User: Which surface does this minibinder cover on its target, a DUF5666 domain-containing protein from Nitrospirota?

Target: MVRTKCGNISRMIMAGIILAGMSAAAYGGTVSAVQIAQRLDKTKHTTAEIKSFLKGLKGQQVQADGRVNDVRIGKKNAKVVVLVKVPERSQEFVVDVQMETNAAEKFRKDERVACTGEFVRHNNFTLNGVVIKGSCKK

Starting binder: MTLSERLKSLGPEEAADIFQRRVEDAMEDRDYSDDFIQEATDLVAEFFQENFAKGRISAENMEEFLERKGADGIAEAVSRIVEEVLNQ

The predicted pose of the binder on its target:
């Protein structure tokens, strides 16, 4: 079942009302990809809650431990695509780590990596994930 | 296996993810802001999901757009649509 009923002003208003006190302050440092994946879970959170959470992620550092699924080289930038296991789920969460091409070329499929970077965007389709700008270590 | 054959073997959500990732890649190589790219990917996901599910876009149409436009063509086409939406 595919949801096409999306985003309008009323959902943003509800998100602002619901999130009293807990969400943005909890992110004062680094947030993990696992925490993000859990907060994006539509079986546990309303669309409004998810939208408010994503708004609060702007500028935050993200930490992601996982395995390299792909390395994508563009003209100016590259991405290391990292799959992060989320407890109690079979489907892995996708983290695209943007970096310079020469840094990205060091990684190979299935290598274990620890990555950090600044939150850039949410990938809002059925294979929910995030894009961060940063780096990875083997 | 061709891109069209891969797309036909997938459900509409998985096919849309492939399309969305190609649009993202194309736009990230240009001087678009992250907020503009976010708007573009939101629009593409909504448009594709609605139109693919209703049969208004075929796997062959999607393959043709992605393979024949190239990165610059994709970025230009999507940015124009986003600008039209934002001007409303």
């Amino acid at each position: 079942m595919v949801r096409t009923k999306c985003g309008n002003i009323s959902r943003m208003i509800m998100a602002g009302i619901i999130l009293a006190g807990m969400s943005a302050a909890a992110y004062g440092g680094t947030v993990s990809a696992v925490q993000i994946a859990q907060r994006l879970d539509k079986t546990k959170h309303t669309t409004a809650e998810i939208k408010s959470f994503l708004k609060g992620l702007k500028g935050q550092q993200v930490q992601a431990d996982g395995r390299v699924n792909d390395v994508r080289i563009g003209k100016k930038n590259a991405k290391v695509v990292v799959l992060v296991k989320v407890p109690e789920r079979s489907q892995e969460f996708v983290v695209d780590v943007q970096m310079e091409t020469n840094a990205a070329e060091k990684f190979r499929k299935d290598e274990r990596v620890a990555c950090t970077g600044e939150f850039v965007r949410h990938n809002n389709f059925t294979l929910n994930g995030v894009v961060i700008k940063g780096s990875c270590k083997k | 296996m061709t891109l069209s054959e891969r797309l036909k073997s997938l459900g509409p959500e998985e096919a849309a993810d492939i399309f969305q990732r190609r649009v993202e890649d194309a736009m990230e190589d240009r001087d678009y802001s992250d907020d503009f790219i976010q708007e573009a990917t939101d629009l593409v996901a909504e448009f594709f999901q609605e139109n693919f599910a209703k049969g208004r876009i075929s796997a062959e149409n999607m393959e043709e757009f992605l393979e024949r436009k190239g990165a610059d063509g994709i970025a230009e086409a999507v940015s124009r649509i986003v600008e039209e939406v934002l001007n409303q």

Expert: It covers strands and loops rich in positive charge, including target Arg72, Lys75, Lys76, Lys79 and Arg121, beside a less polar stretch from Phe125 to Leu127. The binder approaches mainly with helices 2 and 3. All structures and outcomes here come from comparing computed models, not from measurements.

User: Call the best design so far the template. The first step is E13Q with D17N, in helix 2. Binder Glu13 rests on target Thr126, while binder Asp17 touches target Phe125 and Leu127 and hydrogen bonds to the latter's backbone. Would this variant be predicted to bind less well?

Expert: No, about as well, so the template stays. Gln13 keeps its contact, Asn17 has no steady partner, and binder Phe48 reaches target Phe125, perhaps offsetting the loss.

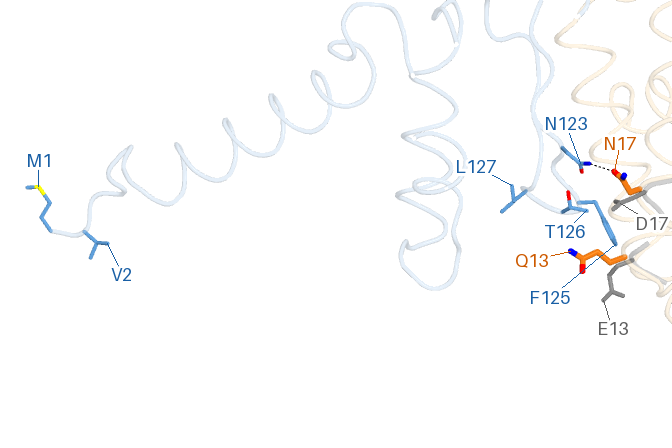
E13Q and D17N near target Phe125, Thr126 and Leu127, with old side chains gray, new ones orange and target residues blue. In every panel, a dashed line is a polar contact in that particular model; the description keeps to bonds found in a majority of the models.

User: In helix 2, Gln20 hydrogen bonds to target Asn123 and touches Phe125. Binder Glu24 forms salt bridges with target Lys79 and Arg121, close to Asp96. Is predicted binding worse or better with Q20L and E24I?

Expert: Far better, and this becomes the template. Both new side chains lie against target Phe125. Covering that ring and removing a repulsion from Asp96 may outweigh the lost polar bonds, though neither mutation can be credited alone.

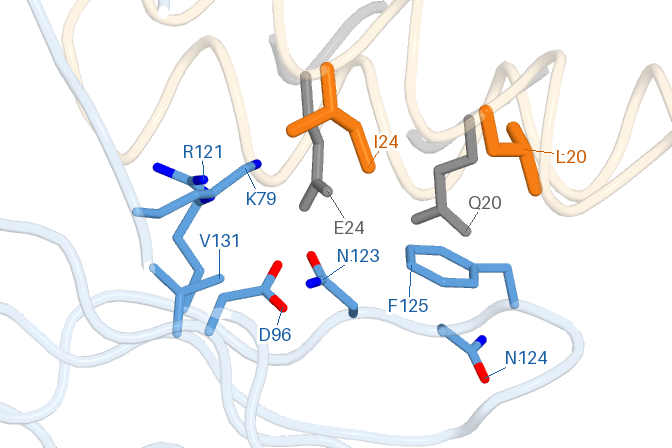
Q20L and E24I near target Lys79, Asp96, Arg121, Asn123 and Phe125.

User: I'm deciding whether to order I37F. Ile37, in helix 3, leans on target Arg121. Is it expected to bind better or worse than the template?

Expert: Far worse. The model cannot place the binder reliably, so there are no new contacts to interpret. An aromatic ring may be too bulky here.

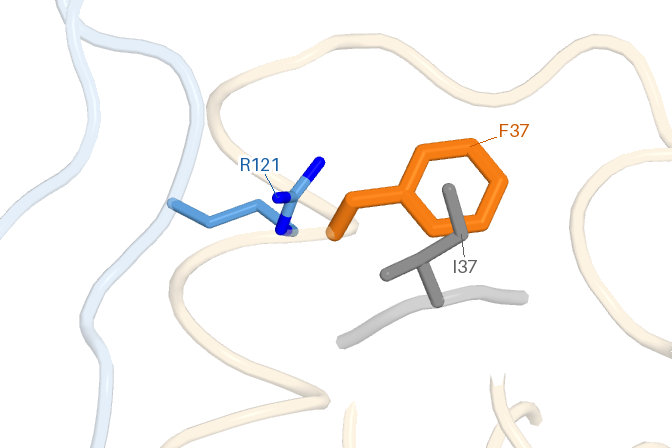
I37F laid onto the template's pose, beside target Arg121.

User: Glu28, in helix 2, pairs with target Lys79 and Arg121 and hydrogen bonds to Gln98 and Asn77. Would E28W, with I37W at the other Arg121 contact, be predicted to bind less well?

Expert: Yes, far less well, with no dependable binding position. Lost charge pairing, added bulk or both could be responsible.

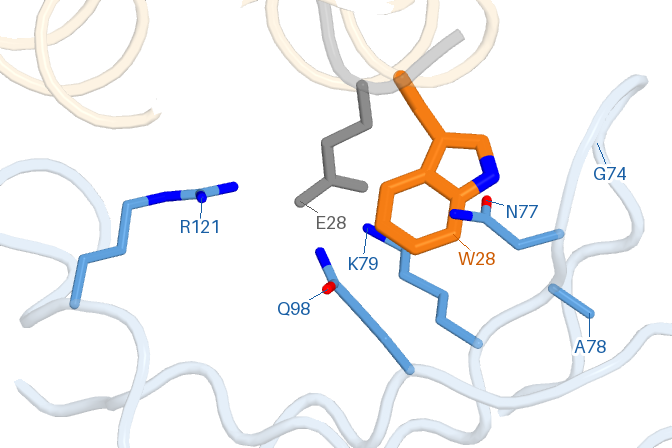
E28W among target Asn77, Lys79, Gln98 and Arg121.

User: Asp25, in helix 2, bridges target Arg72 and Lys79. Asp34, in helix 3, touches target Val120 and pairs with Arg121. Is modelled binding worse or better with D25E and D34T?

Expert: Worse. Glu25 holds only Arg72, and Thr34 only Val120. Two salt bridges go, along with backbone hydrogen bonds to target Lys76 and Asn77, suggesting that the placement of these acids matters.

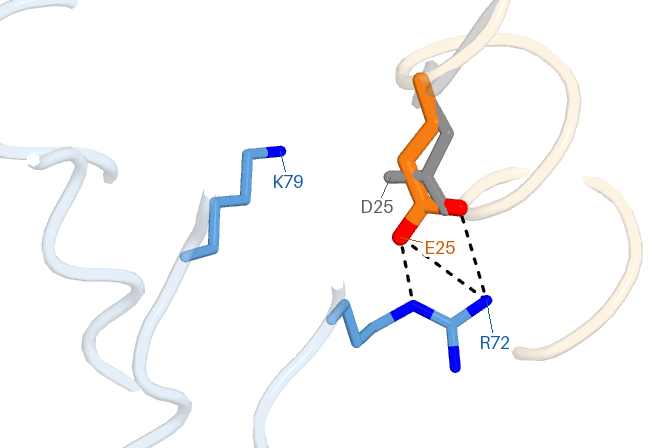
D25E beside target Arg72 and Lys79.

User: I'm considering Q38K. Gln38, in helix 3, rests on target Arg121 and hydrogen bonds to the His122 backbone. Is the prediction better or worse?

Expert: Worse; predicted binding drops. Lys38 only grazes target Arg121, His122 and Asn124. Losing the hydrogen bond probably hurts, as may placing a positive charge near arginine.

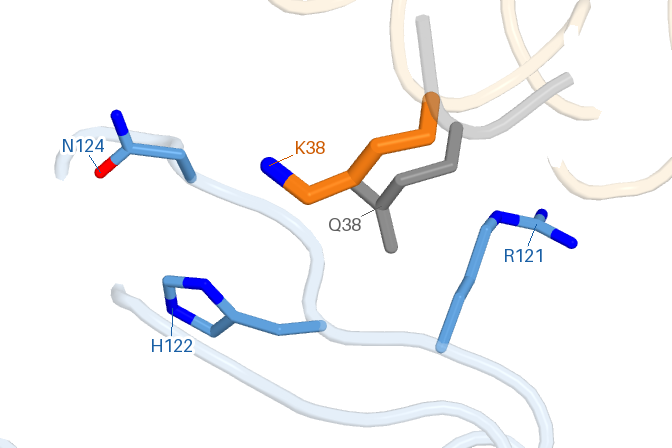
Q38K near target Arg121, His122 and Asn124.

User: Asp35, also in helix 3, just brushes target Lys58. Would D35W with Q38H, again replacing the partner of target His122, weaken predicted binding?

Expert: Yes, greatly, and the docking becomes uncertain. Histidine may not reproduce glutamine's backbone bond, but the tryptophan could also be at fault.

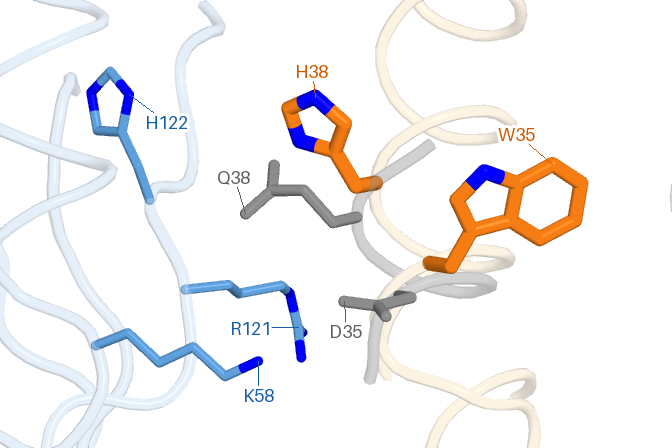
D35W and Q38H near target Lys58, Arg121 and His122.

User: Asp29, in helix 2, lies against target Gly74 and Lys75 and hydrogen bonds to the backbone of Lys75 and Lys76. Is computed binding worse or better with D29A plus E28L, which removes an acid paired with target Lys79 and Arg121?

Expert: Far worse. No trustworthy arrangement emerges, plausibly because neither nonpolar side chain can supply those bonds.

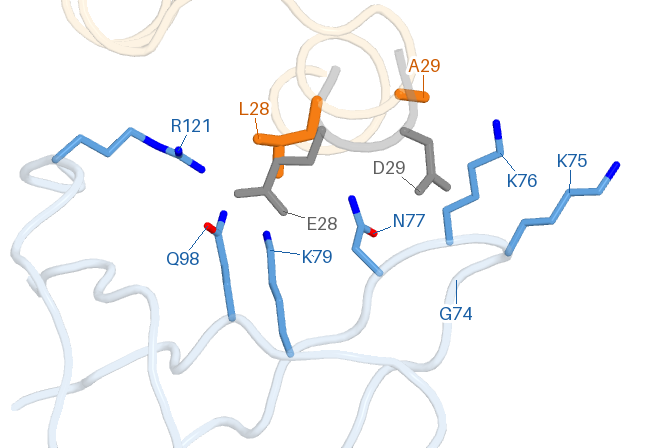
E28L and D29A near target Gly74, Lys75, Lys76, Lys79 and Arg121.

User: I might order D31T with D42P. Asp31, in a binder loop, pairs with target Lys76; Asp42, in helix 3, skims target Asn124. Should I expect better or worse binding?

Expert: Far worse in the prediction, which leaves the binder's placement unresolved. Threonine cannot form the salt bridge, and proline may disrupt the helix; their effects cannot be separated.

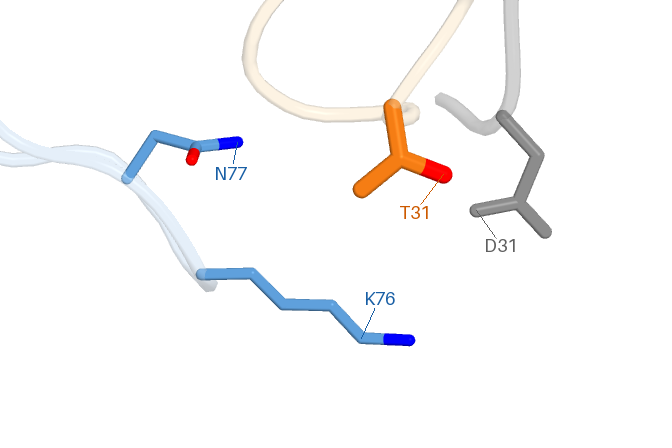
D31T beside target Lys76 and Asn77.

User: In the template, Asp17 hydrogen bonds to target Thr126 and touches Leu127. Is predicted binding worse or better with D17E?

Expert: Better, so D17E joins Q20L and E24I in the template. Glu17 keeps the Leu127 contact without the hydrogen bond. Binder Leu20 now meets target Thr126 and Leu127, while both it and binder Ile24 leave Phe125. The longer side chain may let helix 2 settle more favorably against this loop.

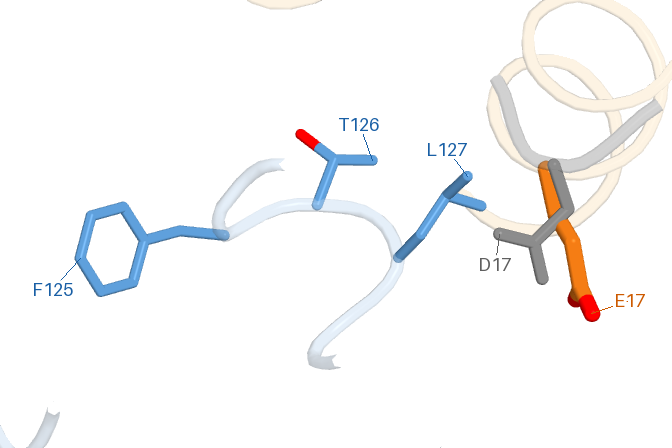
D17E near target Phe125, Thr126 and Leu127.

User: Ala45, in helix 3, lightly contacts target Asn124 and Thr126. Would A45S be expected to bind less well than this template?

Expert: Yes, less well. Ser45 grazes only Asn124, and binder Asp29 loses contact with target Gly74. These small changes do not clearly explain the drop.

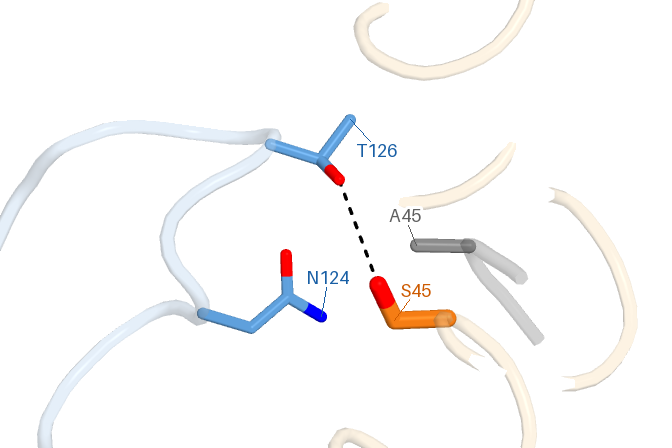
A45S beside target Asn124 and Thr126.

User: Binder Ile37 still rests on target Arg121. Is modelled binding worse or better with I37V?

Expert: Far worse. Val37 still touches Arg121, but binder Asp34 loses its salt bridge to that arginine, and binder Leu20 leaves target Thr126. Isoleucine's extra carbon may help position Arg121 for pairing.

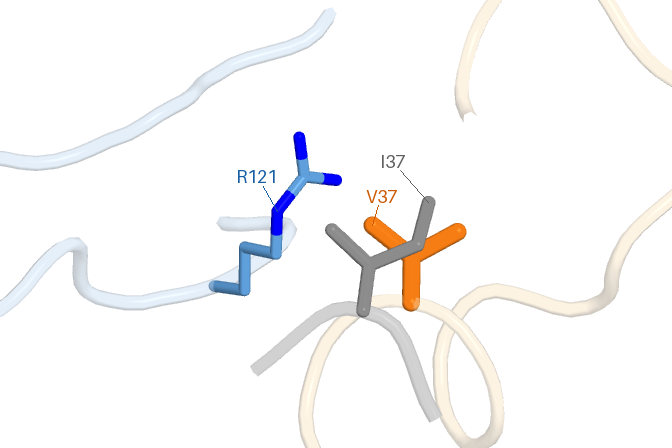
I37V against target Arg121.

User: What about ordering S9T with I37L? Ser9, in helix 1, has no steady target contact, and leucine would replace the isoleucine against target Arg121. Is the prediction better or worse?

Expert: Far worse. Thr9 finds no partner and Leu37 touches Arg121, but the Asp34 bridge disappears again. Binder Glu28 also loses target Gln98, and binder Leu20 loses target Thr126. Altered branching at position 37 is the likelier cause, though this step does not isolate it.

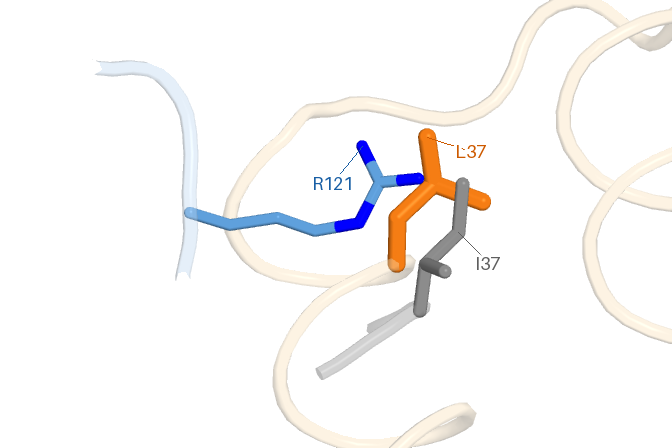
I37L against target Arg121.

User: Binder Glu28 engages target Lys79, Arg121 and Gln98. Would E28W alone lower predicted binding?

Expert: Yes, it would. Trp28 spreads across target Arg72 to Gly74 and Asn77 to Lys79, while binder Asp29 loses its hold on target Gly74 and Lys75. Broad contact apparently cannot replace the salt bridges and hydrogen bonds.

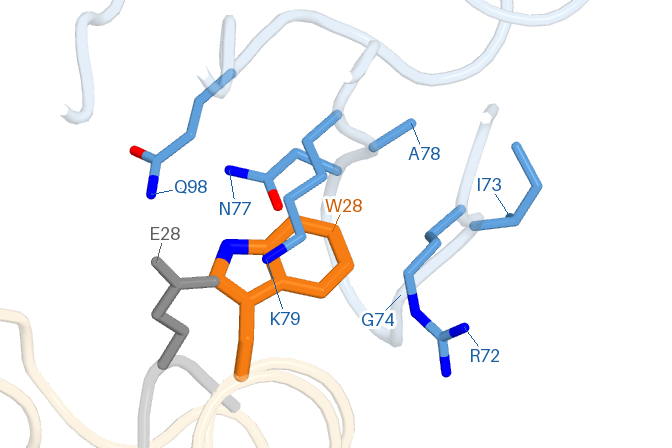
E28W among target Arg72, Gly74, Asn77, Lys79 and Gln98.

User: Is computed binding worse or better with I37L and A45S together, changing the contact with target Arg121 and the light touch on Asn124 and Thr126?

Expert: Worse. Leu37 stays on Arg121 and Ser45 settles against Asn124. Binder Thr41 and Gln49 gain contacts with target Asn123 and Thr126, respectively. However, binder Asp34 loses its bridge, and binder Glu28 loses target Gln98 and nears the negative Asp96. Those costs seem to outweigh the gains.

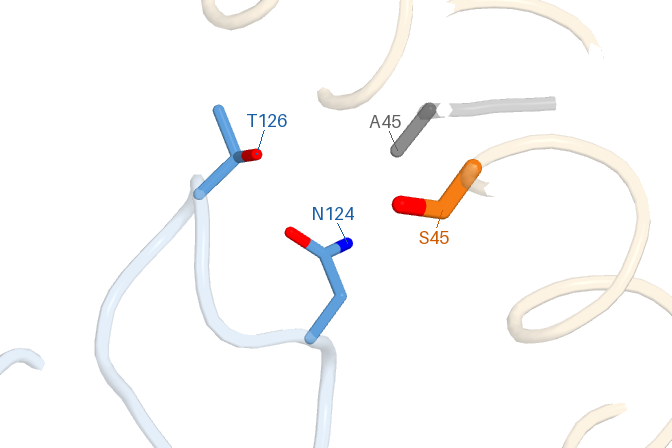
A45S near target Asn124 and Thr126.

User: I'm weighing D25H with A45S. Binder Asp25 pairs with target Arg72 and Lys79, and binder Ala45 skims target Asn124 and Thr126. Is expected binding better or worse?

Expert: Far worse. His25 touches and hydrogen bonds to both partners without salt bridges, and Ser45 brushes target Asn124 and Phe125. A45S alone costs less, so losing the negative charge probably adds to the damage.

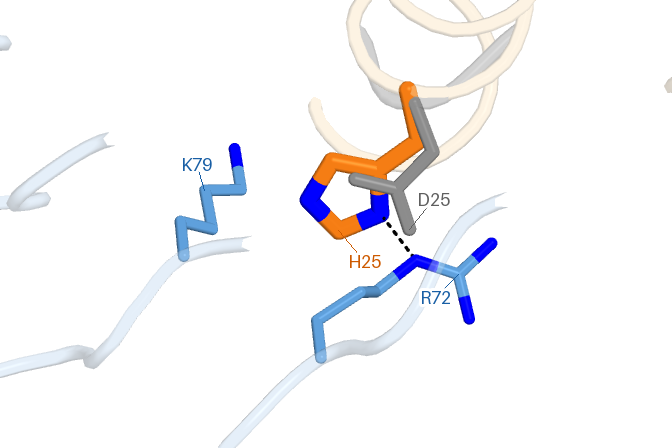
D25H beside target Arg72 and Lys79.

User: Ala16, in helix 2, scarcely reaches target Thr126. Would A16G, with I37L at the contact with target Arg121, be predicted to bind less well?

Expert: Yes, less well. Both positions keep their contacts, but binder Asp34 loses its Arg121 bridge, as in every Leu37 variant. Glycine may also loosen the helix.

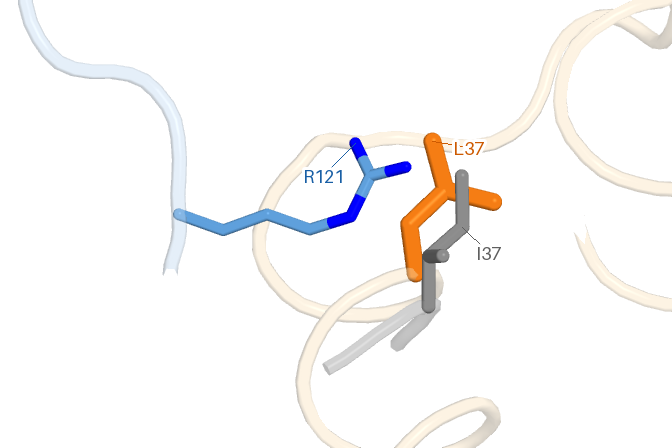
I37L beside target Arg121.

User: Which design comes out best, and what does this target want?

Expert: The design with D17E, Q20L and E24I is best, with a confidently modelled interface and far better predicted binding than the start.

Its sequence: MTLSERLKSLGPEEAAEIFLRRVIDAMEDRDYSDDFIQEATDLVAEFFQENFAKGRISAENMEEFLERKGADGIAEAVSRIVEEVLNQ

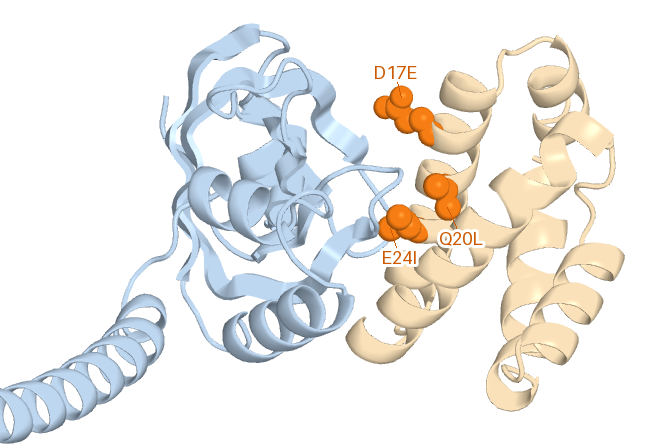
The final complex, with the target pale blue, the binder pale orange and side chains that differ from the start as orange spheres.

The predictions favor acidic side chains facing the target's basic ones: Asp25 with Arg72 and Lys79, Glu28 with Lys79 and Arg121, Asp31 with Lys76, and Asp34 with Arg121. Binder Asp29 and Gln38 add hydrogen bonds to the target backbone. Several of these positions change only in paired mutations, so their individual importance is inferred.

Toward target Thr126 and Leu127, the models favor binder Glu17 and a nonpolar Leu20. That leucine comes paired with Ile24, which replaces an acid close to target Asp96. Against target Arg121 they favor isoleucine at binder position 37, where every variant with a smaller, larger or differently branched side chain fares worse.

They disfavor trading the retained salt bridges for bulk, lysine at position 38 and serine in place of Ala45. Proline or glycine within the contacting helices is probably also best avoided.